The most distinctive residue of this site is a cysteine on a surface helix of the target, the hemerythrin from Heliobacteriaceae. Small and only weakly polar, it offers a nonpolar patch, ringed by leucines, an isoleucine, a phenylalanine and a tyrosine, and beyond these by charged residues. Hemerythrins are best known for binding oxygen at a pair of iron atoms.

Target sequence: MFKWDEKYKIGIWQIDEQHQELFRIAGQAYNLLNETREDKFDDIIEVIKELQRYTVYHFNTEEGFMTEHNYDGFRVQKQQHGEFVNKIYSIEAEQINEDQEDFILGLLCYVSEWLINHILEEDMKMVKLKRLRA

The binder is a helical miniprotein of 92 residues.

Starting design: MLTRRERRRERIKEQIQELPPPNQRDMERQLDEFYRQMDRLEEAAEGGDDEAYFEAARKVYRAFSRMQEEARAVGLDKSELIEAFRDFAESQ

In silico complex, binder last:
């Protein structure tokens, strides 16, 4: 299971706490996979809704930080943010109900790989550039 | 004596052998990558190499996603793949 670890910290307290919350939400999806009940649809929807709301909130925080500091990578990150949001908001009930366990796994893999790339490749680069300018 | 991970891998290989040769080849490649990157992830964790750890983790997720896509496309039963993912998640 993909979990929060101190090695993910980028050094911006508010963003680090929000990254930690994103891992917690992903962890809820993994917990559903381990439950023995047959129909998990409503709980999967709840996780998706929480992910949708929190992701938009989080990306607004990051974009605000980037514009405040005139970060050169803003447009690239904003595009990546938009693609993630579009992906998560495009989920249809039919995709979930075709095979709920397969759906949960696909969501976990997508979100986990995306978060690792986002934090280590893009957010960490942003912090390193800020430190060099300071 | 085969470990739980090795038995899981062998069961998935047996399922893959029932597929047409192009699908069999593609699935075997992703299965090999999945387990190779799990080995690299364990080595990186033991060695405290965070960069190698994160690179291996990304590749584990990617290889698994590819296997899911292929299994879905050919109608392969996914129960052993789900258990392979649980094996990975429990090792983290």
């Amino acid at each position: 299971m993909f979990k929060w670890d101190e090695k993910y910290k980028i050094g911006i307290w508010q963003i680090d706490e929000q990254h930690q919350e994103l891992f917690r939400i992903a962890g809820q999806a993994y917990n559903l996979l381990n439950e023995t009940r047959e129909d998990k649809f409503d709980d999967i929807i709840e996780v998706i809704k929480e992910l949708q709301r929190y992701t938009v909130y989080h990306f607004n925080t990051e974009e605000g930080f980037m514009t405040e500091h005139n970060y050169d990578g803003f447009r690239v990150q904003k595009q990546q943010h938009g693609e993630f949001v579009n992906k998560i908001y495009s989920i249809e009930a039919e995709q979930i109900n075709e095979d709920q366990e397969d759906f949960i796994l696909g969501l976990l893999c997508y979100v986990s790989e995306w978060l690792i790339n986002h934090i280590l490749e893009e957010d960490m680069k942003m912090v390193k550039l800020k430190r060099l300018r300071a | 004596m085969l470990t739980r991970r090795e038995r899981r891998r062998e069961r998935i290989k047996e399922q893959i052998q029932e597929l047409p040769p192009p699908n069999q080849r593609d699935m075997e490649r992703q299965l090999d990558e999945f387990y190779r990157q799990m080995d690299r992830l364990e080595e990186a964790a033991e060695g405290g190499d965070d960069e190698a750890y994160f690179e291996a983790a990304r590749k584990v997720y990617r290889a698994f996603s590819r296997m899911q896509e292929e299994a879905r496309a050919v109608g392969l039963d996914k129960s052993e793949l789900i258990e392979a993912f649980r094996d990975f998640a429990e090792s983290q």

The cysteine is Cys109. In the starting design, binder residues Tyr61 and Phe64 on helix 3 and Phe85 on helix 4 all lay against it. Around that core, binder Asp50 paired with target Lys7, Arg58 with Glu121, Arg62 with Glu113, Arg72 with Asp102, Lys78 with Asp99 and Arg86 with Glu101.

Structures and outcomes alike are computed, not measured: each verdict on binding reflects how a structure prediction model rated the interface. Each candidate below was built on the parent sequence, meaning the best design up to that point.

## Candidate 1: Y61N and A89V

The first replacement exchanged Tyr61, in the middle of helix 3, for asparagine. The tyrosine lay across target residues Phe2, Cys109, Ser112, Glu113 and Ile116. The second put valine at Ala89, near the end of helix 4, where alanine touched Tyr30 and shared a backbone-to-backbone hydrogen bond with target Met1.

Together they were predicted to be harmless, with no real change, and the parent sequence stayed as it was. Asn61 kept little of the tyrosine's contact, touching Met1 and hydrogen-bonding through its side chain to the backbone of Cys109. Val89 reached both Phe2 and Tyr30. The valine's extra nonpolar surface may have offset the lost ring, though the pair cannot be separated.

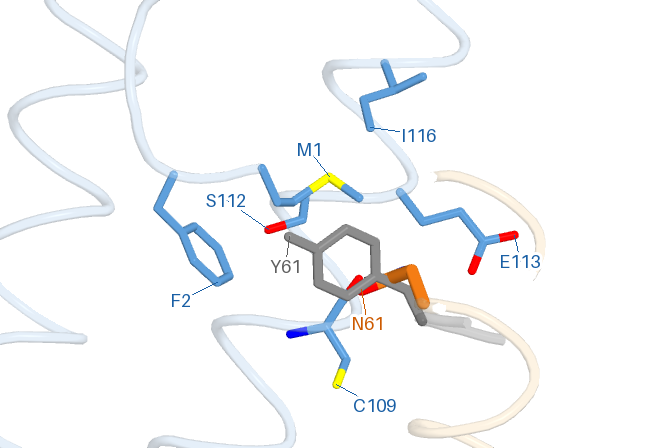
Close-up of Y61N, with the old side chain in gray, the new one in orange and target residues Met1, Phe2, Cys109, Ser112, Glu113 and Ile116 in blue. These views use one predicted model apiece and draw its polar contacts as dashes; only those that persist from model to model count as bonds in the text.

## Candidate 2: R62G and R86K

Arg62, next to Tyr61 on helix 3, formed a salt bridge with target Glu113. Arg86, on helix 4, hydrogen-bonded through its side chain to Asn34 and to the backbone of Leu33, and paired with Glu101. Glycine replaced the first and lysine the second.

The double replacement was predicted to be harmful, so the parent sequence was kept. Gly62 had almost no contact with Glu113. Lys86 held its salt bridge with Glu101 and rested on Leu33, but both hydrogen bonds were gone. Glycine has no side chain to offer and tends to loosen a helix, which may have contributed; the share of each edit is unknown.

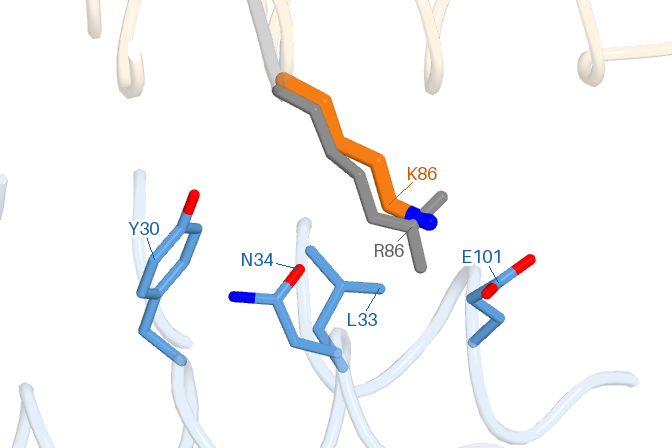
Close-up of R86K with target residues Tyr30, Leu33, Asn34 and Glu101.

## Candidate 3: E90D and Q92F

Both replacements fell at the binder's C-terminal end. Glu90 made only slight contact with target Tyr30, and Gln92, the last residue, only slight contact with target Met1. Aspartate took the first position and phenylalanine the second.

This pair was predicted to be helpful, and it became the new parent sequence. Asp90 gained a hydrogen bond to Tyr30, while Phe92 settled against Met1. A large nonpolar ring is a natural partner for methionine, so Phe92 plausibly helped, but this candidate alone does not divide the credit.

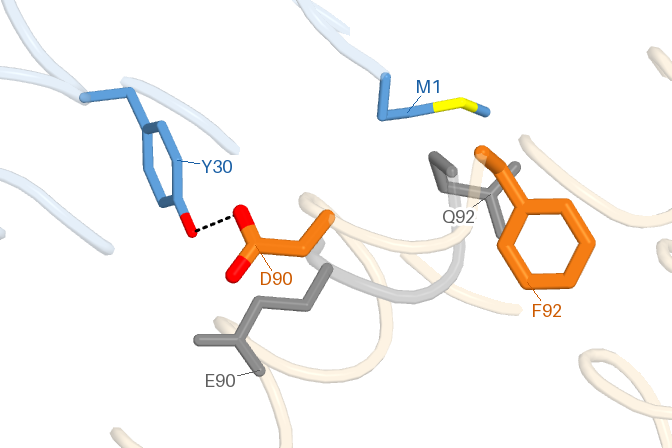
Close-up of E90D and Q92F with target residues Met1 and Tyr30.

## Candidate 4: R58K and Y61N

Arg58, one helical turn before Tyr61, touched target Ile116 and Asn117, hydrogen-bonded to Asn117 and paired with Glu121. Tyr61 now covered Met1 as well as Phe2, Cys109, Ser112, Glu113 and Ile116. Lysine replaced the arginine, and asparagine again replaced the tyrosine.

The combination was predicted to be harmful and was not carried forward. Lys58 preserved the salt bridge with Glu121 but lost the hydrogen bond and the contact with Ile116. Asn61 hydrogen-bonded to Ser112 and touched Glu113, leaving the nonpolar residues uncovered. Asparagine is probably too small and polar to stand in for tyrosine here, although the lysine may share the blame.

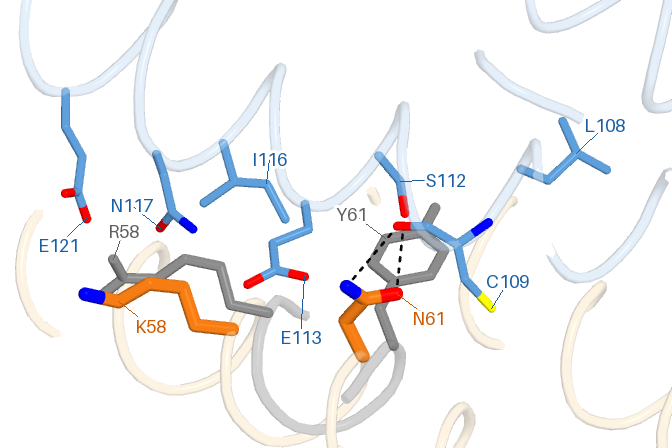
Close-up of Y61N and R58K with target residues Leu108, Cys109, Ser112, Glu113, Ile116, Asn117 and Glu121.

## Candidate 5: R86D and D90E

In this parent sequence, Arg86 lay against target Leu33 and hydrogen-bonded to its backbone and to Asn34. Asp90 hydrogen-bonded to Tyr30. Aspartate replaced the arginine, reversing its charge, and glutamate returned at position 90.

The result was predicted to be severely harmful, and the parent sequence remained. The model could not settle on a reliable placement for the binder, so there are no new contacts to interpret. An acid at position 86 would sit near target Glu101, and repulsion between like charges is a likely cause. Glu90 had already been present in the starting design, which makes it the weaker suspect.

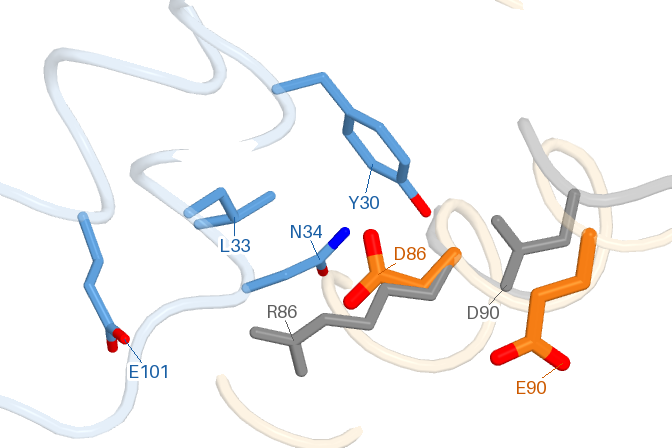
Close-up of R86D and D90E, laid onto the earlier design's pose, with target residues Tyr30, Leu33, Asn34 and Glu101.

## Candidate 6: F92Q

This single replacement restored glutamine at the C-terminus, where Phe92 rested on target Met1.

It was predicted to be harmful, and Phe92 stayed. Gln92 still touched Met1, but farther away Gln68 and Arg72 lost their packing against Asp102, and Ile82 lost its contact with Glu101. Glutamine's polar side chain is probably a poorer match for methionine. Because nothing else changed, this candidate ties at least part of the gain from Q92F to the phenylalanine itself.

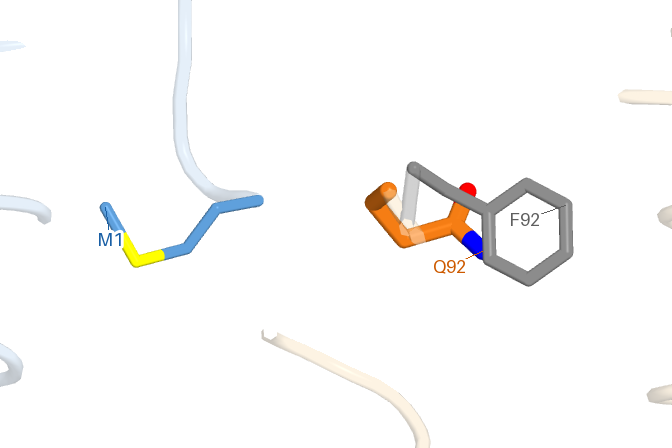
Close-up of F92Q with target residue Met1.

## Candidate 7: R86V

Valine replaced Arg86, whose side chain touched target Leu33 and hydrogen-bonded to that residue's backbone and to Asn34.

Despite the loss of those bonds, the replacement was predicted to be harmless, neither better nor worse, and the parent sequence did not change. The backbone at Val86 now hydrogen-bonded to Tyr30, Phe85 reached Leu33, and Phe92 gained a backbone-to-backbone hydrogen bond with Met1. Tyr61 lost Phe2. These gains may have balanced the losses, and an uncharged valine brings no repulsion toward Glu101.

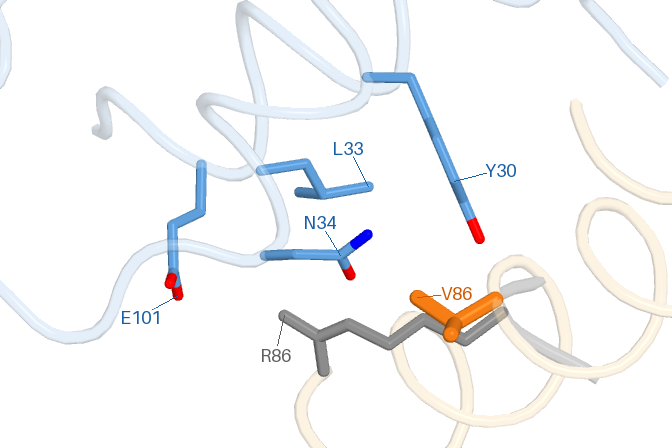
Close-up of R86V with target residues Tyr30, Leu33, Asn34 and Glu101.

## Candidate 8: K78I and F85L

Lys78, early in helix 4, formed a salt bridge with target Asp99 and lay along Asp102. Two turns on, Phe85 filled the space among Phe2, Tyr30, Leu105, Leu108 and Cys109. Isoleucine replaced the lysine and leucine the phenylalanine.

Predicted to be severely harmful, the pair was dropped. Again no trustworthy placement emerged, so new contacts cannot be described. Isoleucine cannot answer the acids' charge, and leucine lacks the broad aromatic ring; either loss, or both, could be responsible.

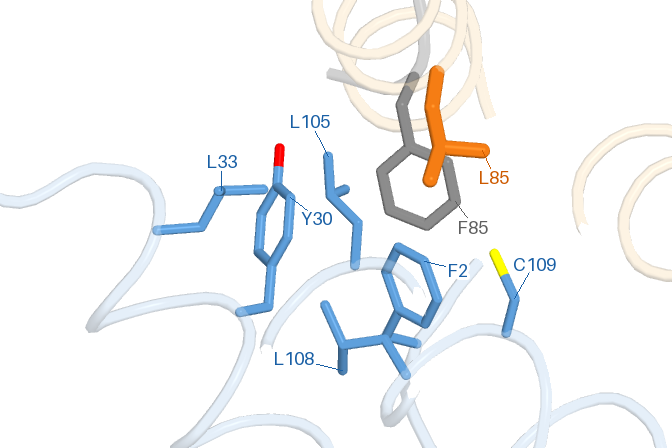
Close-up of F85L with target residues Phe2, Tyr30, Leu33, Leu105, Leu108 and Cys109.

## Candidate 9: R62P

Proline replaced Arg62 on helix 3, whose interface role was a salt bridge with target Glu113.

The replacement was predicted to be helpful and entered the parent sequence. Pro62 lay against Glu113 without any charge pairing, and Arg58 lost its contact with Ile116. The contacts do not explain the gain: on paper the interface gave up more than it received, and proline is usually awkward within a helix. What can be said is that the salt bridge at this position was dispensable in the model.

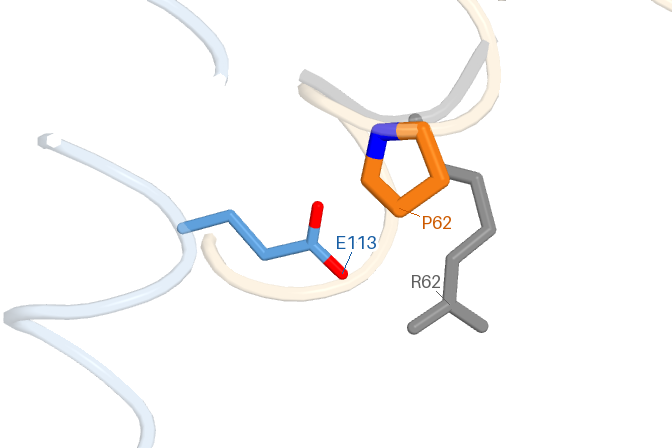
Close-up of R62P with target residue Glu113.

## Candidate 10: Y53F and F54I

Two neighbors early in helix 3 changed. Tyr53 touched target Lys7, and Phe54 covered Lys7, Tyr8 and Leu120. Phenylalanine and isoleucine took their places.

The outcome was predicted to be harmless, about level with the parent sequence, which was retained. Phe53 touched Met1 along with Lys7, and Ile54 kept all three of the old partners. Both replacements preserved a sizeable nonpolar side chain, which probably explains why so little changed.

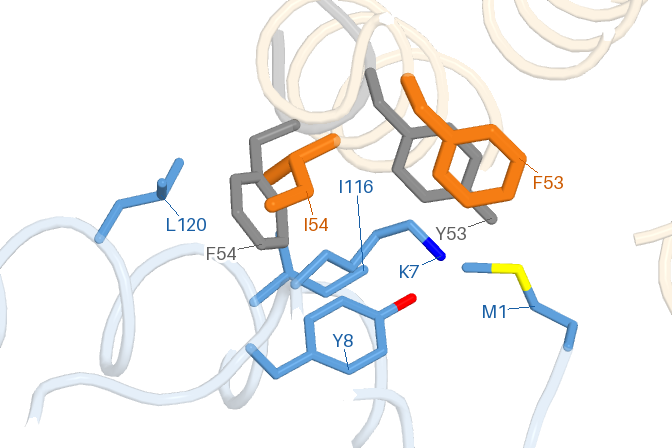
Close-up of F54I and Y53F with target residues Met1, Lys7, Tyr8, Ile116 and Leu120.

## Candidate 11: Y61N and I82T

Tyr61, here touching target Met1, Cys109, Ser112 and Glu113, was again replaced by asparagine. On helix 4, threonine replaced Ile82, which lay against Glu101 and Leu105.

Together these were predicted to be severely harmful, and neither was kept. Asn61 retained only a hydrogen bond to Ser112. Thr82 still met Leu105 but lost Glu101, while Arg86 gained contact with Leu33. Both replacements traded nonpolar surface for polarity, a likely reason for the decline, though their separate costs are unknown.

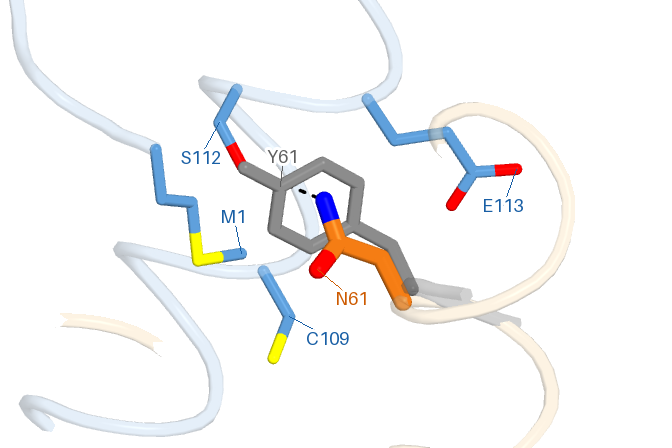
Close-up of Y61N with target residues Met1, Cys109, Ser112 and Glu113.

## Candidate 12: F54I and E70D

F54I returned, this time without Y53F. Phe54 covered target Lys7, Tyr8 and Leu120. Its companion, E70D, shortened an acid farther along helix 3 that had no lasting contact with the target.

This version was predicted to be helpful and became the parent sequence. Ile54 kept Lys7 and Leu120 but let go of Tyr8, and Asp70 still touched nothing. Elsewhere, Tyr53 met Asp5, Arg58 regained Ile116, and the backbone of Phe88 hydrogen-bonded to Lys3, while Ala89 lost its backbone bond with Met1. The smaller isoleucine may have let its surroundings settle differently, but the contacts do not show which edit mattered.

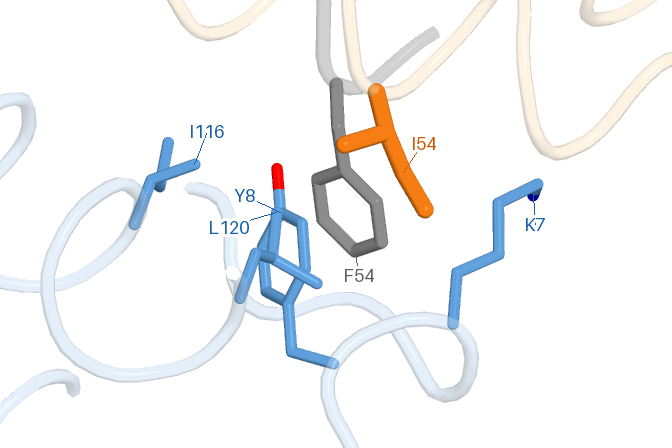
Close-up of F54I with target residues Lys7, Tyr8, Ile116 and Leu120.

## Candidate 13: R4E and E51R

Neither Arg4, on helix 1, nor Glu51, near the start of helix 3, had a lasting contact with the target. Each received the opposite charge.

The swap was predicted to be harmful, leaving the parent sequence in place. Glu4 remained clear of the target, whereas Arg51 formed a new salt bridge with Asp123, and Lys78 added one with Asp102. Against that, Tyr53 lost Asp5, and Tyr61 lost Phe2 and Ile116. The reduced nonpolar contact around Tyr61 may have outweighed the added charge pairs, but the contacts do not settle the matter.

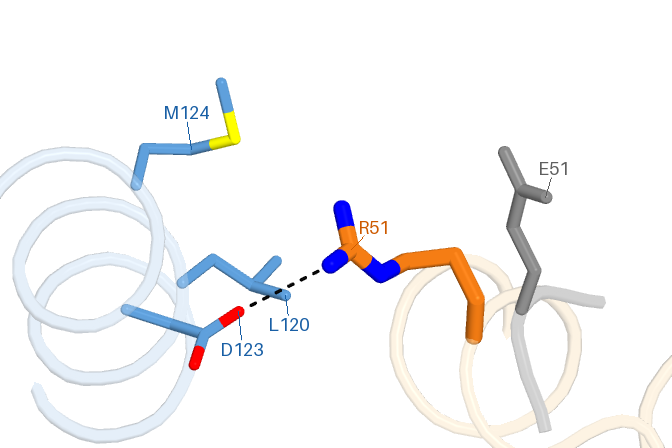
Close-up of E51R with target residues Leu120, Asp123 and Met124.

## Candidate 14: D50N and Q68F

Asp50, at the start of helix 3, formed a salt bridge with target Lys7. Gln68, near the helix's other end, hydrogen-bonded to both the side chain and the backbone of Asp102 and lay against Leu105. Asparagine and phenylalanine replaced them.

The pair was predicted to be severely harmful and went no further. Asn50 still touched Lys7, but without the charge pairing. Phe68 covered Leu105, Gly106 and Cys109, yet its hydrogen bonds to Asp102 were gone, and Arg58 lost its hydrogen bond to Asn117. Phenylalanine's side chain cannot replace glutamine's hydrogen bonds, a plausible source of the harm.

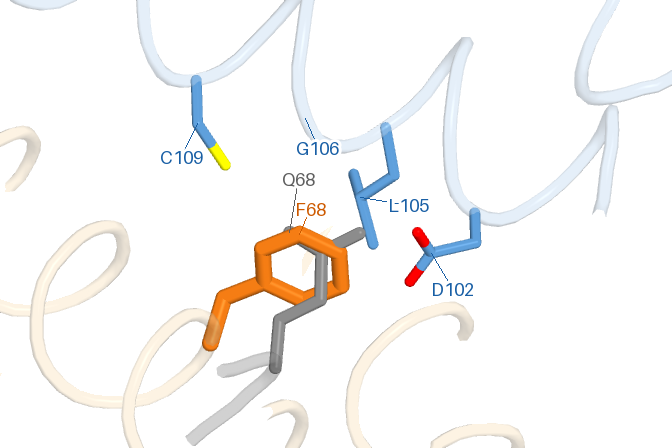
Close-up of Q68F with target residues Asp102, Leu105, Gly106 and Cys109.

## Candidate 15: D50N and A89V

D50N was tried again, now beside A89V. Asp50 held its salt bridge with target Lys7, and Ala89 touched Phe2 and Tyr30.

This pairing was predicted to be harmless, essentially equal to the parent sequence, which stood. Asn50 kept its contact with Lys7 but not the salt bridge. Val89 added Lys3 to its partners, and Ile82 reached Leu33, while Tyr61 and Phe85 both lost Phe2. Valine's added surface may have compensated for the missing charge pair. The result also shifts suspicion for the previous candidate toward Phe68.

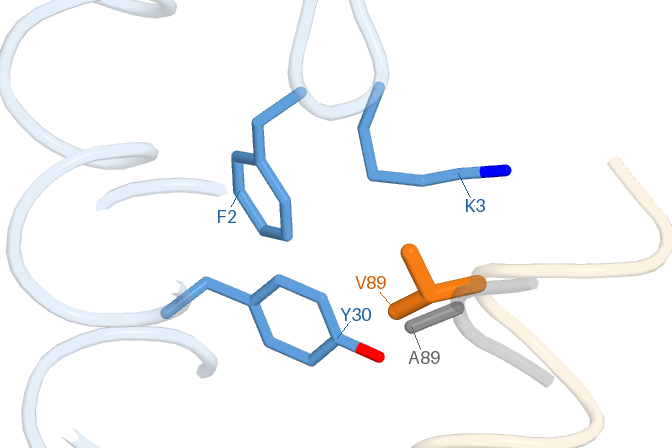
Close-up of A89V with target residues Phe2, Lys3 and Tyr30.

## Candidate 16: M1G and Y61Q

The binder's own Met1, which had no lasting contact with the target, became glycine. Tyr61, spread over target Phe2, Cys109, Ser112, Glu113 and Ile116, became glutamine.

The two were predicted to be severely harmful, and the parent sequence held. Gln61 hydrogen-bonded to Ser112 and, through its side chain, to the backbone of Glu113, but lost the nonpolar partners. Ile82 also lost Leu105. New hydrogen bonds probably could not make up for the missing aromatic surface, although M1G's part was not isolated.

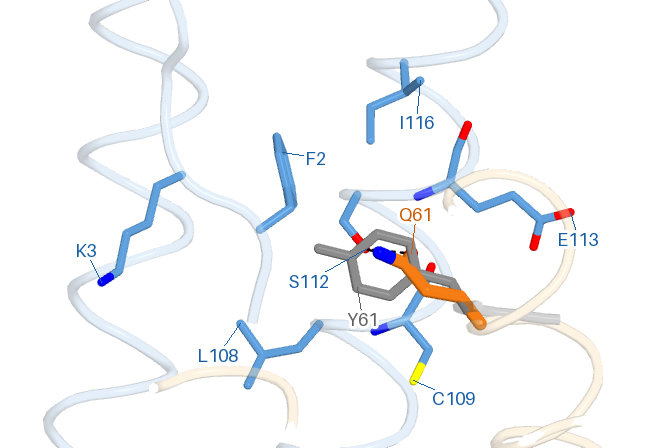
Close-up of Y61Q with target residues Phe2, Lys3, Leu108, Cys109, Ser112, Glu113 and Ile116.

## The resulting design

The overall best was Candidate 12, which combines E90D, Q92F, R62P, F54I and E70D. It was predicted to bind far better than the starting design, with a confidently modelled interface.

Final design: MLTRRERRRERIKEQIQELPPPNQRDMERQLDEFYRQMDRLEEAAEGGDDEAYIEAARKVYPAFSRMQEDARAVGLDKSELIEAFRDFADSF

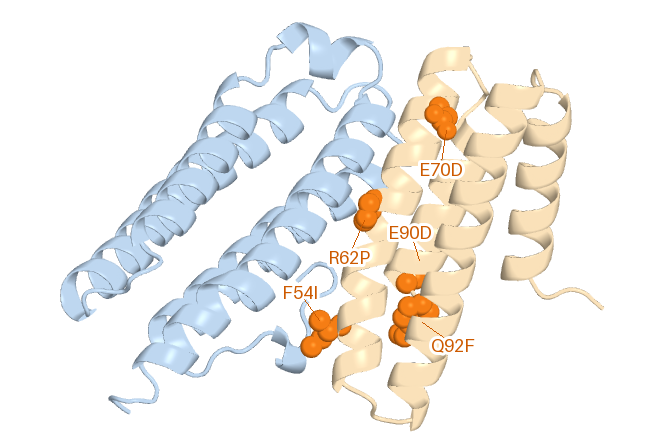
The whole final complex, with the target in pale blue, the binder in pale orange and the side chains that differ from the starting design as orange spheres.

## What this target wants from a binder

The predictions favor a nonpolar core around Cys109, bordered by selected polar contacts. Position 61 seems to call for tyrosine: asparagine or glutamine there accompanied a decline in every candidate but one, though always beside another edit. Phe85 and Ile82 belong to the same core, and the paired trials hint that trimming either is risky. At position 54, isoleucine serves at least as well as phenylalanine. At the C-terminus, phenylalanine against target Met1 has the clearest support, since reverting it alone was harmful.

On the polar side, glutamine at 68 suits Asp102, and lysine at 78 suits the acids Asp99 and Asp102, though both were tested only in pairs. Not every charged contact matters equally. The salt bridge at 62 could be given up for proline, the one at 50 could be lost beside A89V, and arginine at 86 could become valine. An acid at 86, close to Glu101, is best avoided, as is glycine at 62, with the caution that each was tried alongside another change. New salt bridges at the edge, such as that of Arg51, are no substitute for a well-covered center.